User: The target is a phage tail assembly protein.

Target sequence: MNKYLPINIVLQVAKEFDGKELTQLTMRPPTTNDVILSQHHATRVLADGSSHMNEAEAEMHLFAALTGTTREFIGQLEYYDYTQLGKGYDCFLLPLPQYAARCALLFPDSAMESHSPSSEASASESSATGLTTAES

Starting minibinder: NNNFLVENYSEEFQEEFAEVILDGAAVIAKLQAKAKKGKASEEDKRITEELKRLRREAAEAYLNGDEDRTRELMEQIRALL

Computed backbone of the complex, before any changes:
Amino acid sequence: MNKYLPINIVLQVAKEFDGKELTQLTMRPPTTNDVILSQHHATRVLADGSSHMNEAEAEMHLFAALTGTTREFIGQLEYYDYTQLGKGYDCFLLPLPQYAARCALLFPDSAMESHSPSSEASASESSATGLTTAES
Amino acid sequence: NNNFLVENYSEEFQEEFAEVILDGAAVIAKLQAKAKKGKASEEDKRITEELKRLRREAAEAYLNGDEDRTRELMEQIRALL
Repeated sequence: MNKYLPINIVLQVAKEFDGKELTQLTMRPPTTNDVILSQHHATRVLADGSSHMNEAEAEMHLFAALTGTTREFIGQLEYYDYTQLGKGYDCFLLPLPQYAARCALLFPDSAMESHSPSSEASASESSATGLTTAES
Repeated sequence: NNNFLVENYSEEFQEEFAEVILDGAAVIAKLQAKAKKGKASEEDKRITEELKRLRREAAEAYLNGDEDRTRELMEQIRALL
């Protein structure tokens, strides 16, 4: 199997999302559009007509998109758990062999499903778009 | 980051390593899905934990530049696929 797989990130502090307690998040591999759209969400027009992009906001929007949650939910994570999302994201930026090694080392329980939403497809689908499509 | 050592491996070995590790991940995912449905045997659970440990040890050896140990661990993973 020669493709990037979703990374399952176990939260040290579970958090509620849409009435469900999430004990883990599944981060899907990012596309270029994911990155660009997240930057757009974090960009605002200043009084002089120029644009400013808040990099921290862009990252939170990106992680929300990749985990199928919201920027607000990402902002409620314990900071340690947020840093683990960052480590997961960084794995996707590596060539496939290094991605495989880093995932196996940093997320040895990645295939462990902390079982928030038992009703759904296997974790590998990264259908963690949360809301209305959480089932997909 | 200290990826210099892995760049010294042959490209063939890098691809072989990736395949073994990711095939192991796929098996773990299948076994955990089986466990989620309440169908996992004791043997399935043991294989899952052994694959997790072997993959972690192989990744550590790989990143440390120890090709011989990496290959040994890859063989052990293959035996469980």

All structures and binding effects discussed here are computed predictions, with none measured in a laboratory. What happens with the binder changes N3Y/F17L/I28Y/E60Q?

Model: In the binder's first helix, Phe17 rests on target Ala101 and Ile28 on target Ala111. Glu60, in its second helix, grazes target Leu105, and loop residue Asn3 has no steady partner. The variant is computed to be strongly unfavorable, with no reliable binding arrangement. Altering two nonpolar contacts may spoil the fit, but no single change can be blamed.

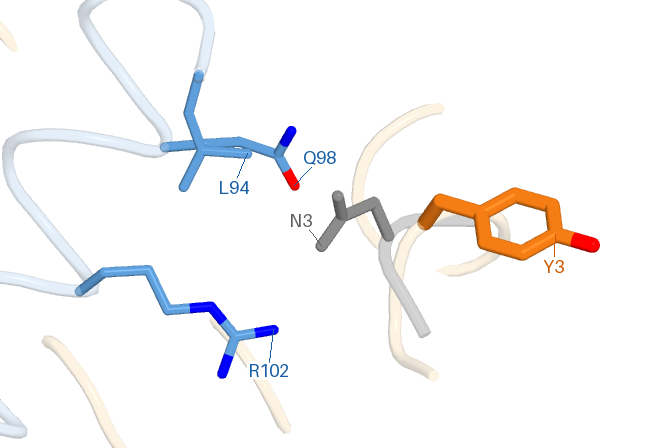
N3Y overlaid on the parent's pose, with the old side chain gray, the new one orange, and target Leu94, Gln98 and Arg102 blue. Dashes in these pictures mark polar contacts in a single prediction; the text goes by what most predictions agree on, which may be fewer bonds.

User: What about A59L alone?

Model: Binder Ala59, in the second helix, sits against target Ala101. Leucine is computed to be highly unfavorable, and the binder can no longer be placed with confidence. The helices probably approach so closely here that a methyl group fits where a larger side chain cannot.

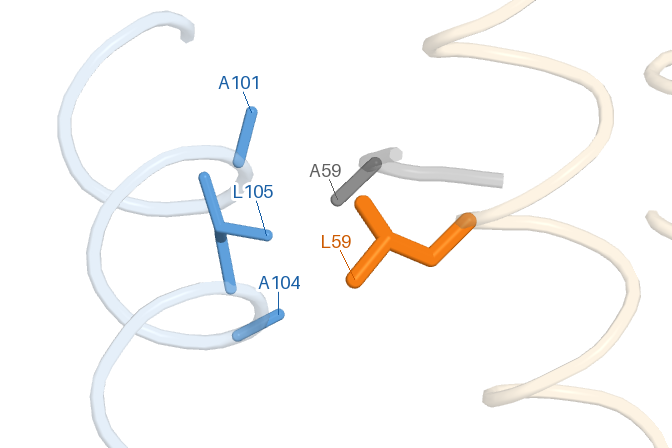
A59L with target Ala101, Ala104 and Leu105.

User: How does N3W/Q14M/R55Q/R56W fare?

Model: Binder Asn3 has no steady contact, and Gln14 in the first helix meets target Pro97. In the second helix, Arg55 lies against target Ala104, while Arg56 brushes target Ala104, Leu105 and Pro108. The combination is computed to be very unfavorable.

Trp3 reaches target Pro95, Met14 keeps target Pro97, Trp56 settles on target Leu105, and Gln55 only skims target Ala104. The binder shifts, and its Leu22 leaves target Met1. The added nonpolar contacts may come at the expense of the overall fit.

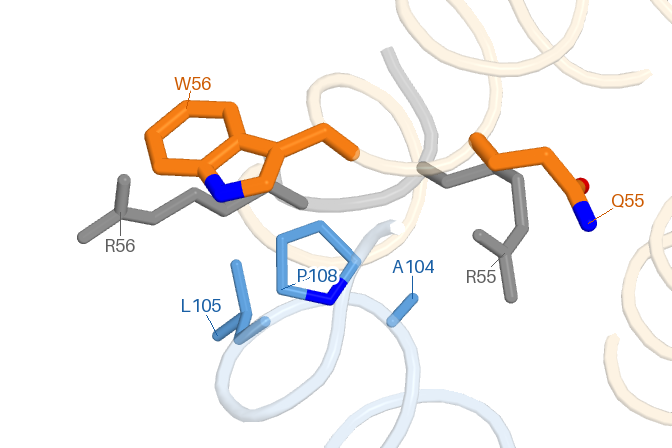
R55Q/R56W with target Ala104, Leu105 and Pro108.

User: And I28E/K36L/R55H/R56W?

Model: In the first helix, Ile28 contacts target Ala111 and Lys36 contacts target Ser118, while binder Arg55 and Arg56 face the patch around target Ala104. This variant is computed to be markedly unfavorable, and no dependable pose emerges. Putting a charge at the nonpolar Ile28 contact could contribute, though that change is not isolated.

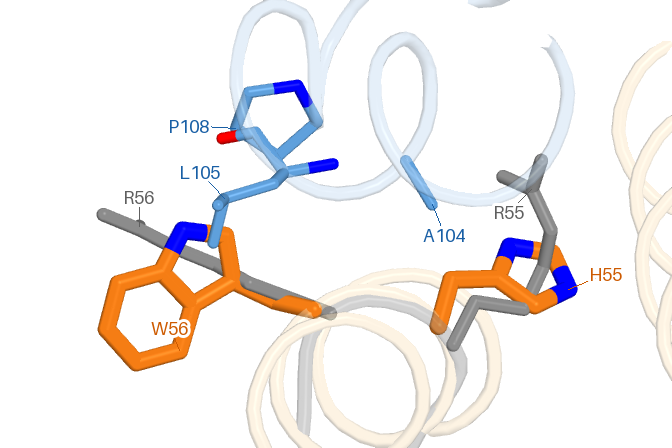
R55H/R56W overlaid on the parent's pose, with target Ala104, Leu105 and Pro108.

User: What does A26K do?

Model: Binder Ala26, in the first helix, touches target Met1. The change is computed to be favorable, so this variant becomes the parent sequence.

Lys26 lies against target Leu5. Binder Glu15 gains a backbone hydrogen bond with target Asn2, binder Leu22 trades target Met1 and Leu96 for Asn2, and binder Lys36 forms a salt bridge with target Glu120. Lysine's long hydrocarbon stem can cover a leucine while leaving its charge in water, which may help seat the target's N-terminal loop.

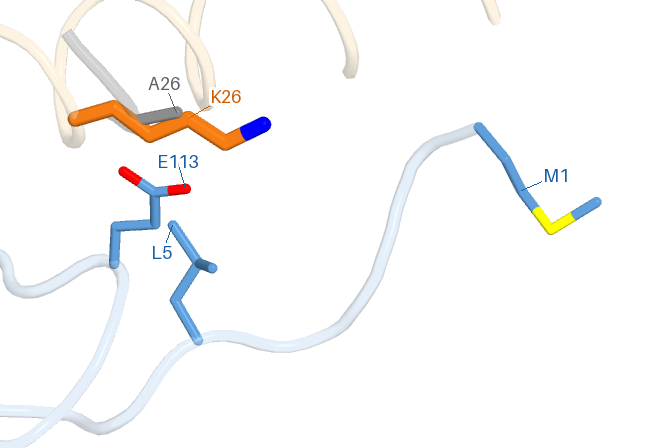
A26K with target Met1, Leu5 and Glu113.

User: With Lys26 in place, what about E60P?

Model: Binder Glu60 now rests on target Leu105. Proline there is computed to be strongly unfavorable.

Pro60 keeps that contact, but others rearrange. Binder Ile21 gains target Ala104, Arg55 leaves that alanine to hydrogen-bond with the backbone of target Pro108, and Arg56 forms a salt bridge with target Asp109. Binder Ala59 loses target Ala101. Proline lacks the backbone NH that supports a helix, so it probably distorts this close-fitting stretch.

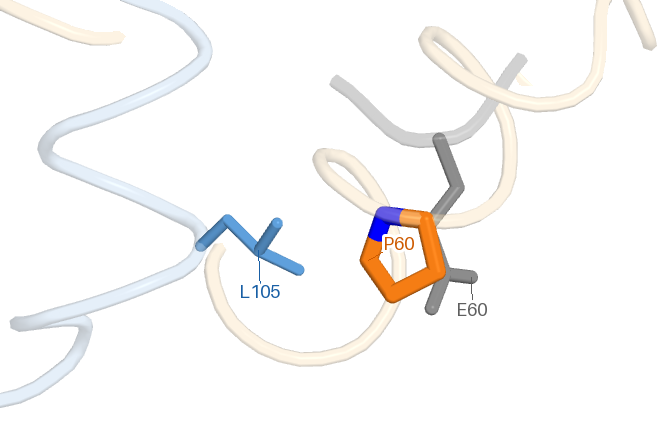
E60P with target Leu105.

User: What comes of E11P/Q14N/A29S/R55A?

Model: In the first helix, Glu11 has no steady partner, Gln14 meets target Pro97, and Ala29 lightly touches target Ala111, Met112 and Glu113. Binder Arg55 lies on target Ala104. Together the changes are computed to be favorable, and all four join A26K in the parent sequence.

Pro11 makes no steady contact, Asn14 retains target Pro97, and Ala55 only grazes target Ala104. Ser29 sits against target Ala111 and hydrogen-bonds to the backbone of target Glu113. Binder Phe17 gains target Pro97, and binder Tyr62 gains target Pro97 and Ala101. Closer seating of these aromatic rings may explain the benefit, but no one change can take credit.

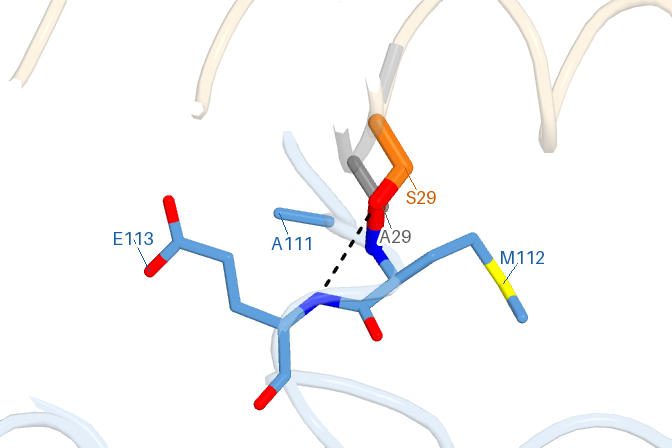
A29S with target Ala111, Met112 and Glu113.

User: How does R56P compare?

Model: Binder Arg56 skims target Ala104 and Leu105. The change is computed to be roughly neutral and is not kept. Pro56 brushes those residues and target Pro108, while binder Glu60 loses target Leu105. The contacts do not explain why the helix tolerates proline here.

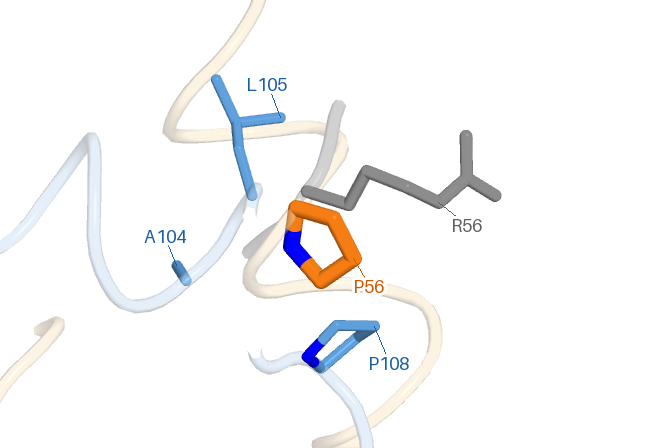
R56P with target Ala104, Leu105 and Pro108.

User: And R56M?

Model: This replaces the same arginine, with its light touch on target Ala104 and Leu105. Predicted binding is essentially unchanged, so the parent sequence stays. Met56 lies against target Pro108, and binder Glu60 again loses target Leu105. Since arginine, proline and methionine perform alike, this side chain probably contributes little.

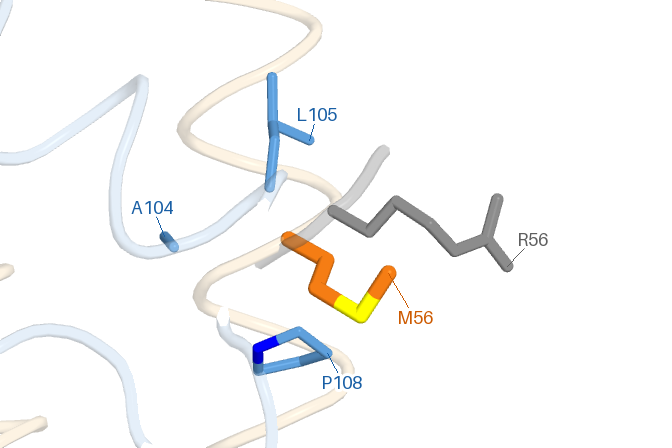
R56M with target Ala104, Leu105 and Pro108.

User: What about E19R/K52G/Y62Q/L63V?

Model: Glu19 in the first helix grazes target Asn2. In the second helix, Lys52 forms a salt bridge with target Asp109, Tyr62 covers target Pro97 and Ala101, and Leu63 meets target Ala101 and Arg102. The set is computed to be very unfavorable, leaving no trustworthy pose. Removing a charge pair and shrinking two packing side chains probably takes away too much support.

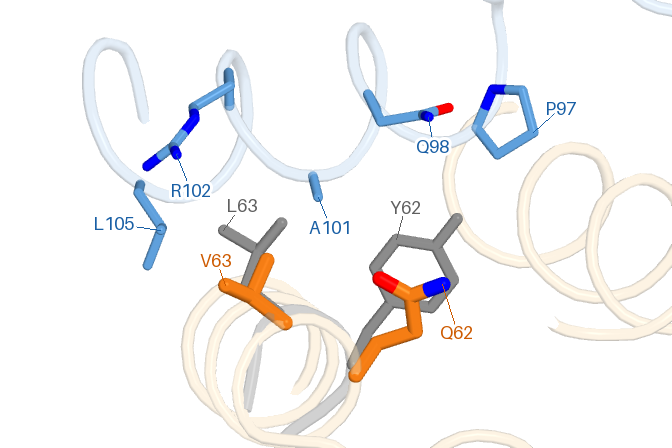
Y62Q/L63V overlaid on the parent's pose, with target Pro97, Ala101 and Arg102.

User: What does Y62M do?

Model: The ring of binder Tyr62 spans target Pro97 and Ala101. Methionine is computed to be highly unfavorable. Met62 hardly reaches target Pro97, and the binder shifts. Aromatic rings stack well against proline, and a flexible nonpolar chain apparently cannot replace that flat surface.

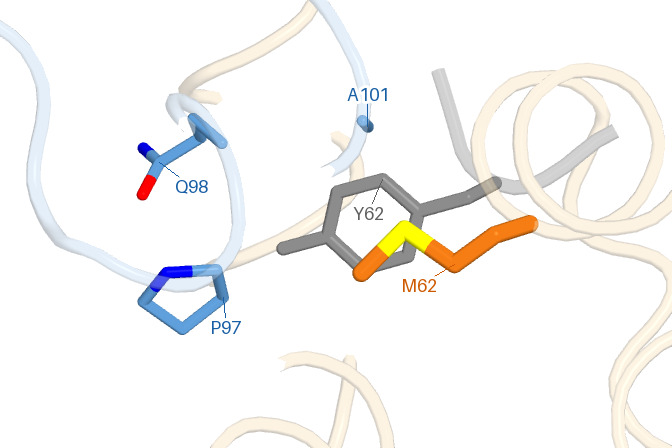
Y62M with target Pro97, Gln98 and Ala101.

User: How about A18I/K52Q/R56K/Y62R?

Model: Ala18 in the first helix sits on target Pro97, which binder Tyr62 covers along with target Ala101. Binder Lys52 pairs with target Asp109, and Arg56 brushes target Ala104 and Leu105. The computed effect is strongly unfavorable, and the binder's placement becomes uncertain. Crowding at position 18, the missing ring and the missing charge pair are all plausible causes.

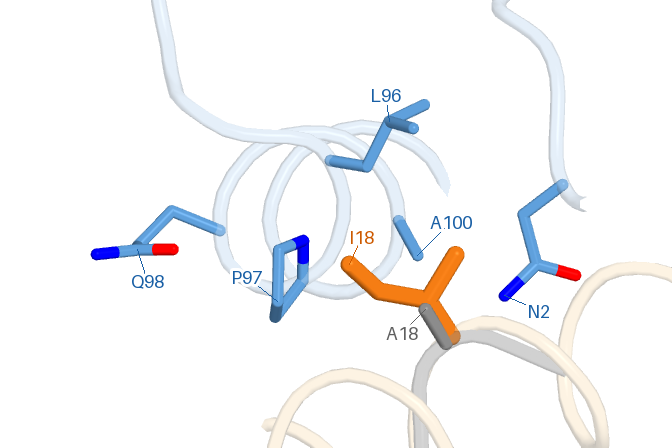
A18I overlaid on the parent's pose, with target Asn2, Leu96, Pro97 and Ala100.

User: And E15D/E19R/A59F/E60K?

Model: Binder Glu15 has a backbone hydrogen bond with target Asn2, which Glu19 lightly touches. Binder Ala59 fits against target Ala101 and Leu105, and Glu60 shares that leucine. This variant is computed to be markedly unfavorable, with no well-defined complex. Phenylalanine probably overfills position 59, as leucine seems to, though the charge reversals may also matter.

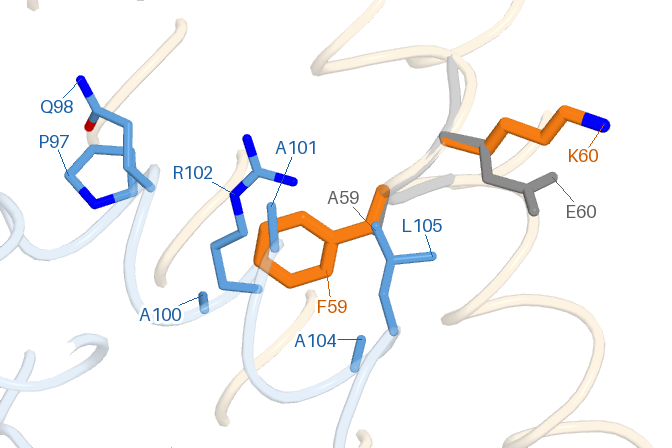
A59F/E60K overlaid on the parent's pose, with target Ala101, Arg102, Ala104 and Leu105.

User: What happens with Y62Q by itself?

Model: It removes the binder's ring from target Pro97 and Ala101. That is computed to be very unfavorable, and no reliable pose remains. Polar glutamine is likely a poor match for this nonpolar patch, and it could alone account for the result of the earlier variant containing it.

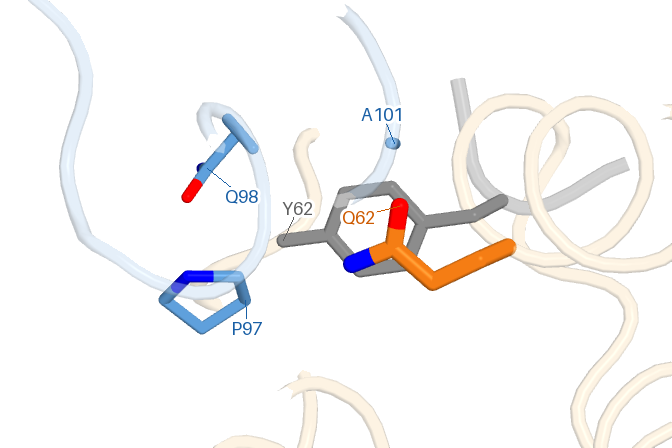
Y62Q with target Pro97, Gln98 and Ala101.

User: What about F17V?

Model: Binder Phe17 reaches target Pro97 and Ala101 from the first helix. Valine is computed to be unfavorable, though less so than the Tyr62 replacements. Val17 has no steady target contact, probably because it is too short to span the gap.

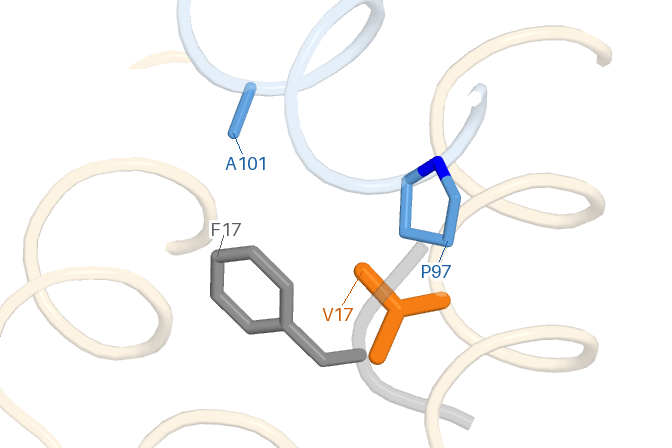
F17V with target Pro97 and Ala101.

User: How does N14M/A18L/A59Y/E60V fare?

Model: Binder Asn14 and Ala18 both meet target Pro97. Binder Ala59 touches target Ala101 and Leu105, and Glu60 also rests on that leucine. These changes are computed to be highly unfavorable, and the binder has no clear placement. Enlarging two closely packed alanines may hold the proteins apart, although the individual effects cannot be separated.

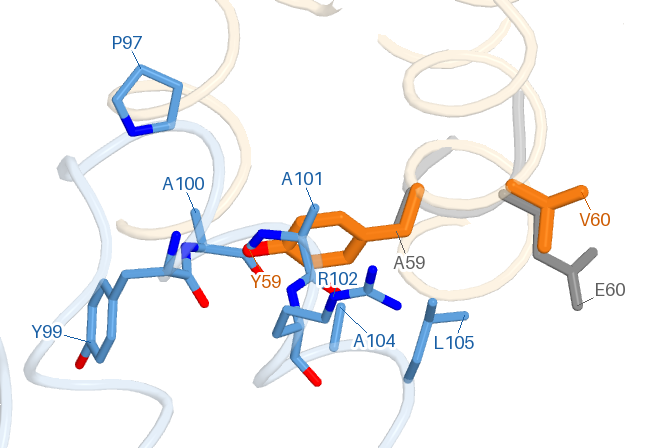
A59Y/E60V overlaid on the parent's pose, with target Ala100, Ala101, Ala104 and Leu105.

User: What does S29A do?

Model: Binder Ser29 contacts target Ala111 and hydrogen-bonds to the backbone of target Glu113. Returning to alanine is computed to be about neutral, and the parent sequence keeps serine. Ala29 retains target Ala111 without the hydrogen bond, suggesting that this bond adds little.

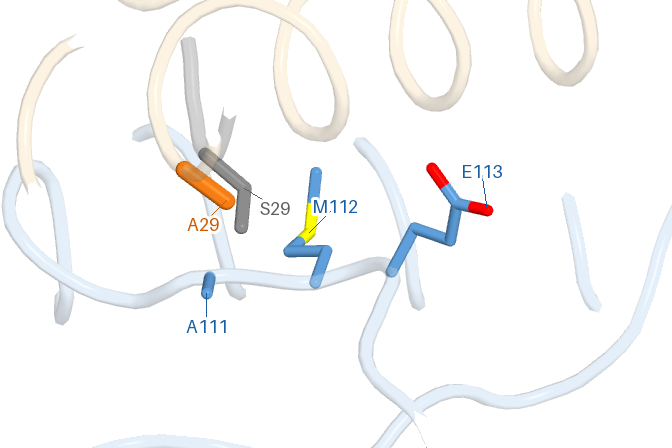
S29A with target Ala111, Met112 and Glu113.

User: Which design is best overall, and what does this target want from a binder?

Model: The best carries E11P/Q14N/A26K/A29S/R55A. It is computed to be far more favorable than the start, with a confidently predicted interface.

Its sequence: NNNFLVENYSPEFNEEFAEVILDGAKVISKLQAKAKKGKASEEDKRITEELKRLAREAAEAYLNGDEDRTRELMEQIRALL

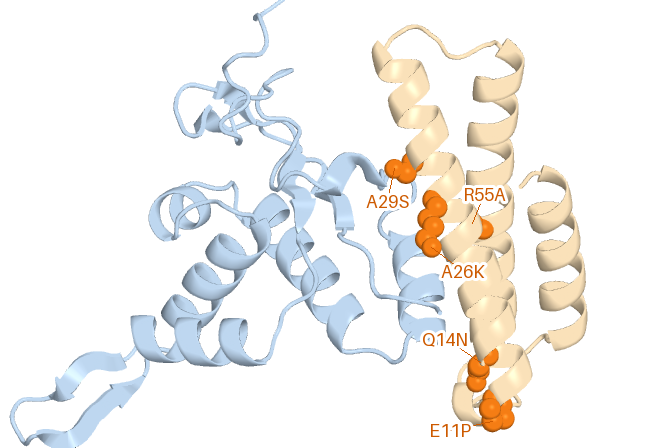
The whole final complex, with the target pale blue, the binder pale orange, and side chains that differ from the start as orange spheres.

The predictions favor a close, nonpolar fit along the target helix from Pro97 to Leu105. Aromatic rings at binder positions 17 and especially 62 cover target Pro97 and Ala101, while position 59 needs a small side chain such as alanine. Binder Ala18, Ile21, Leu22 and Leu63 extend this surface, and Lys52 pairs with target Asp109, though none of these is tested alone. At position 26, lysine reaching target Leu5 is favored over alanine.

Binder Pro11, Asn14 and Ala55 are supported only as part of a group. Position 29 accepts serine or alanine, and position 56 accepts arginine, methionine or proline. The predictions argue against bulk at 59, proline at 60, and giving up the ring at 17 or 62.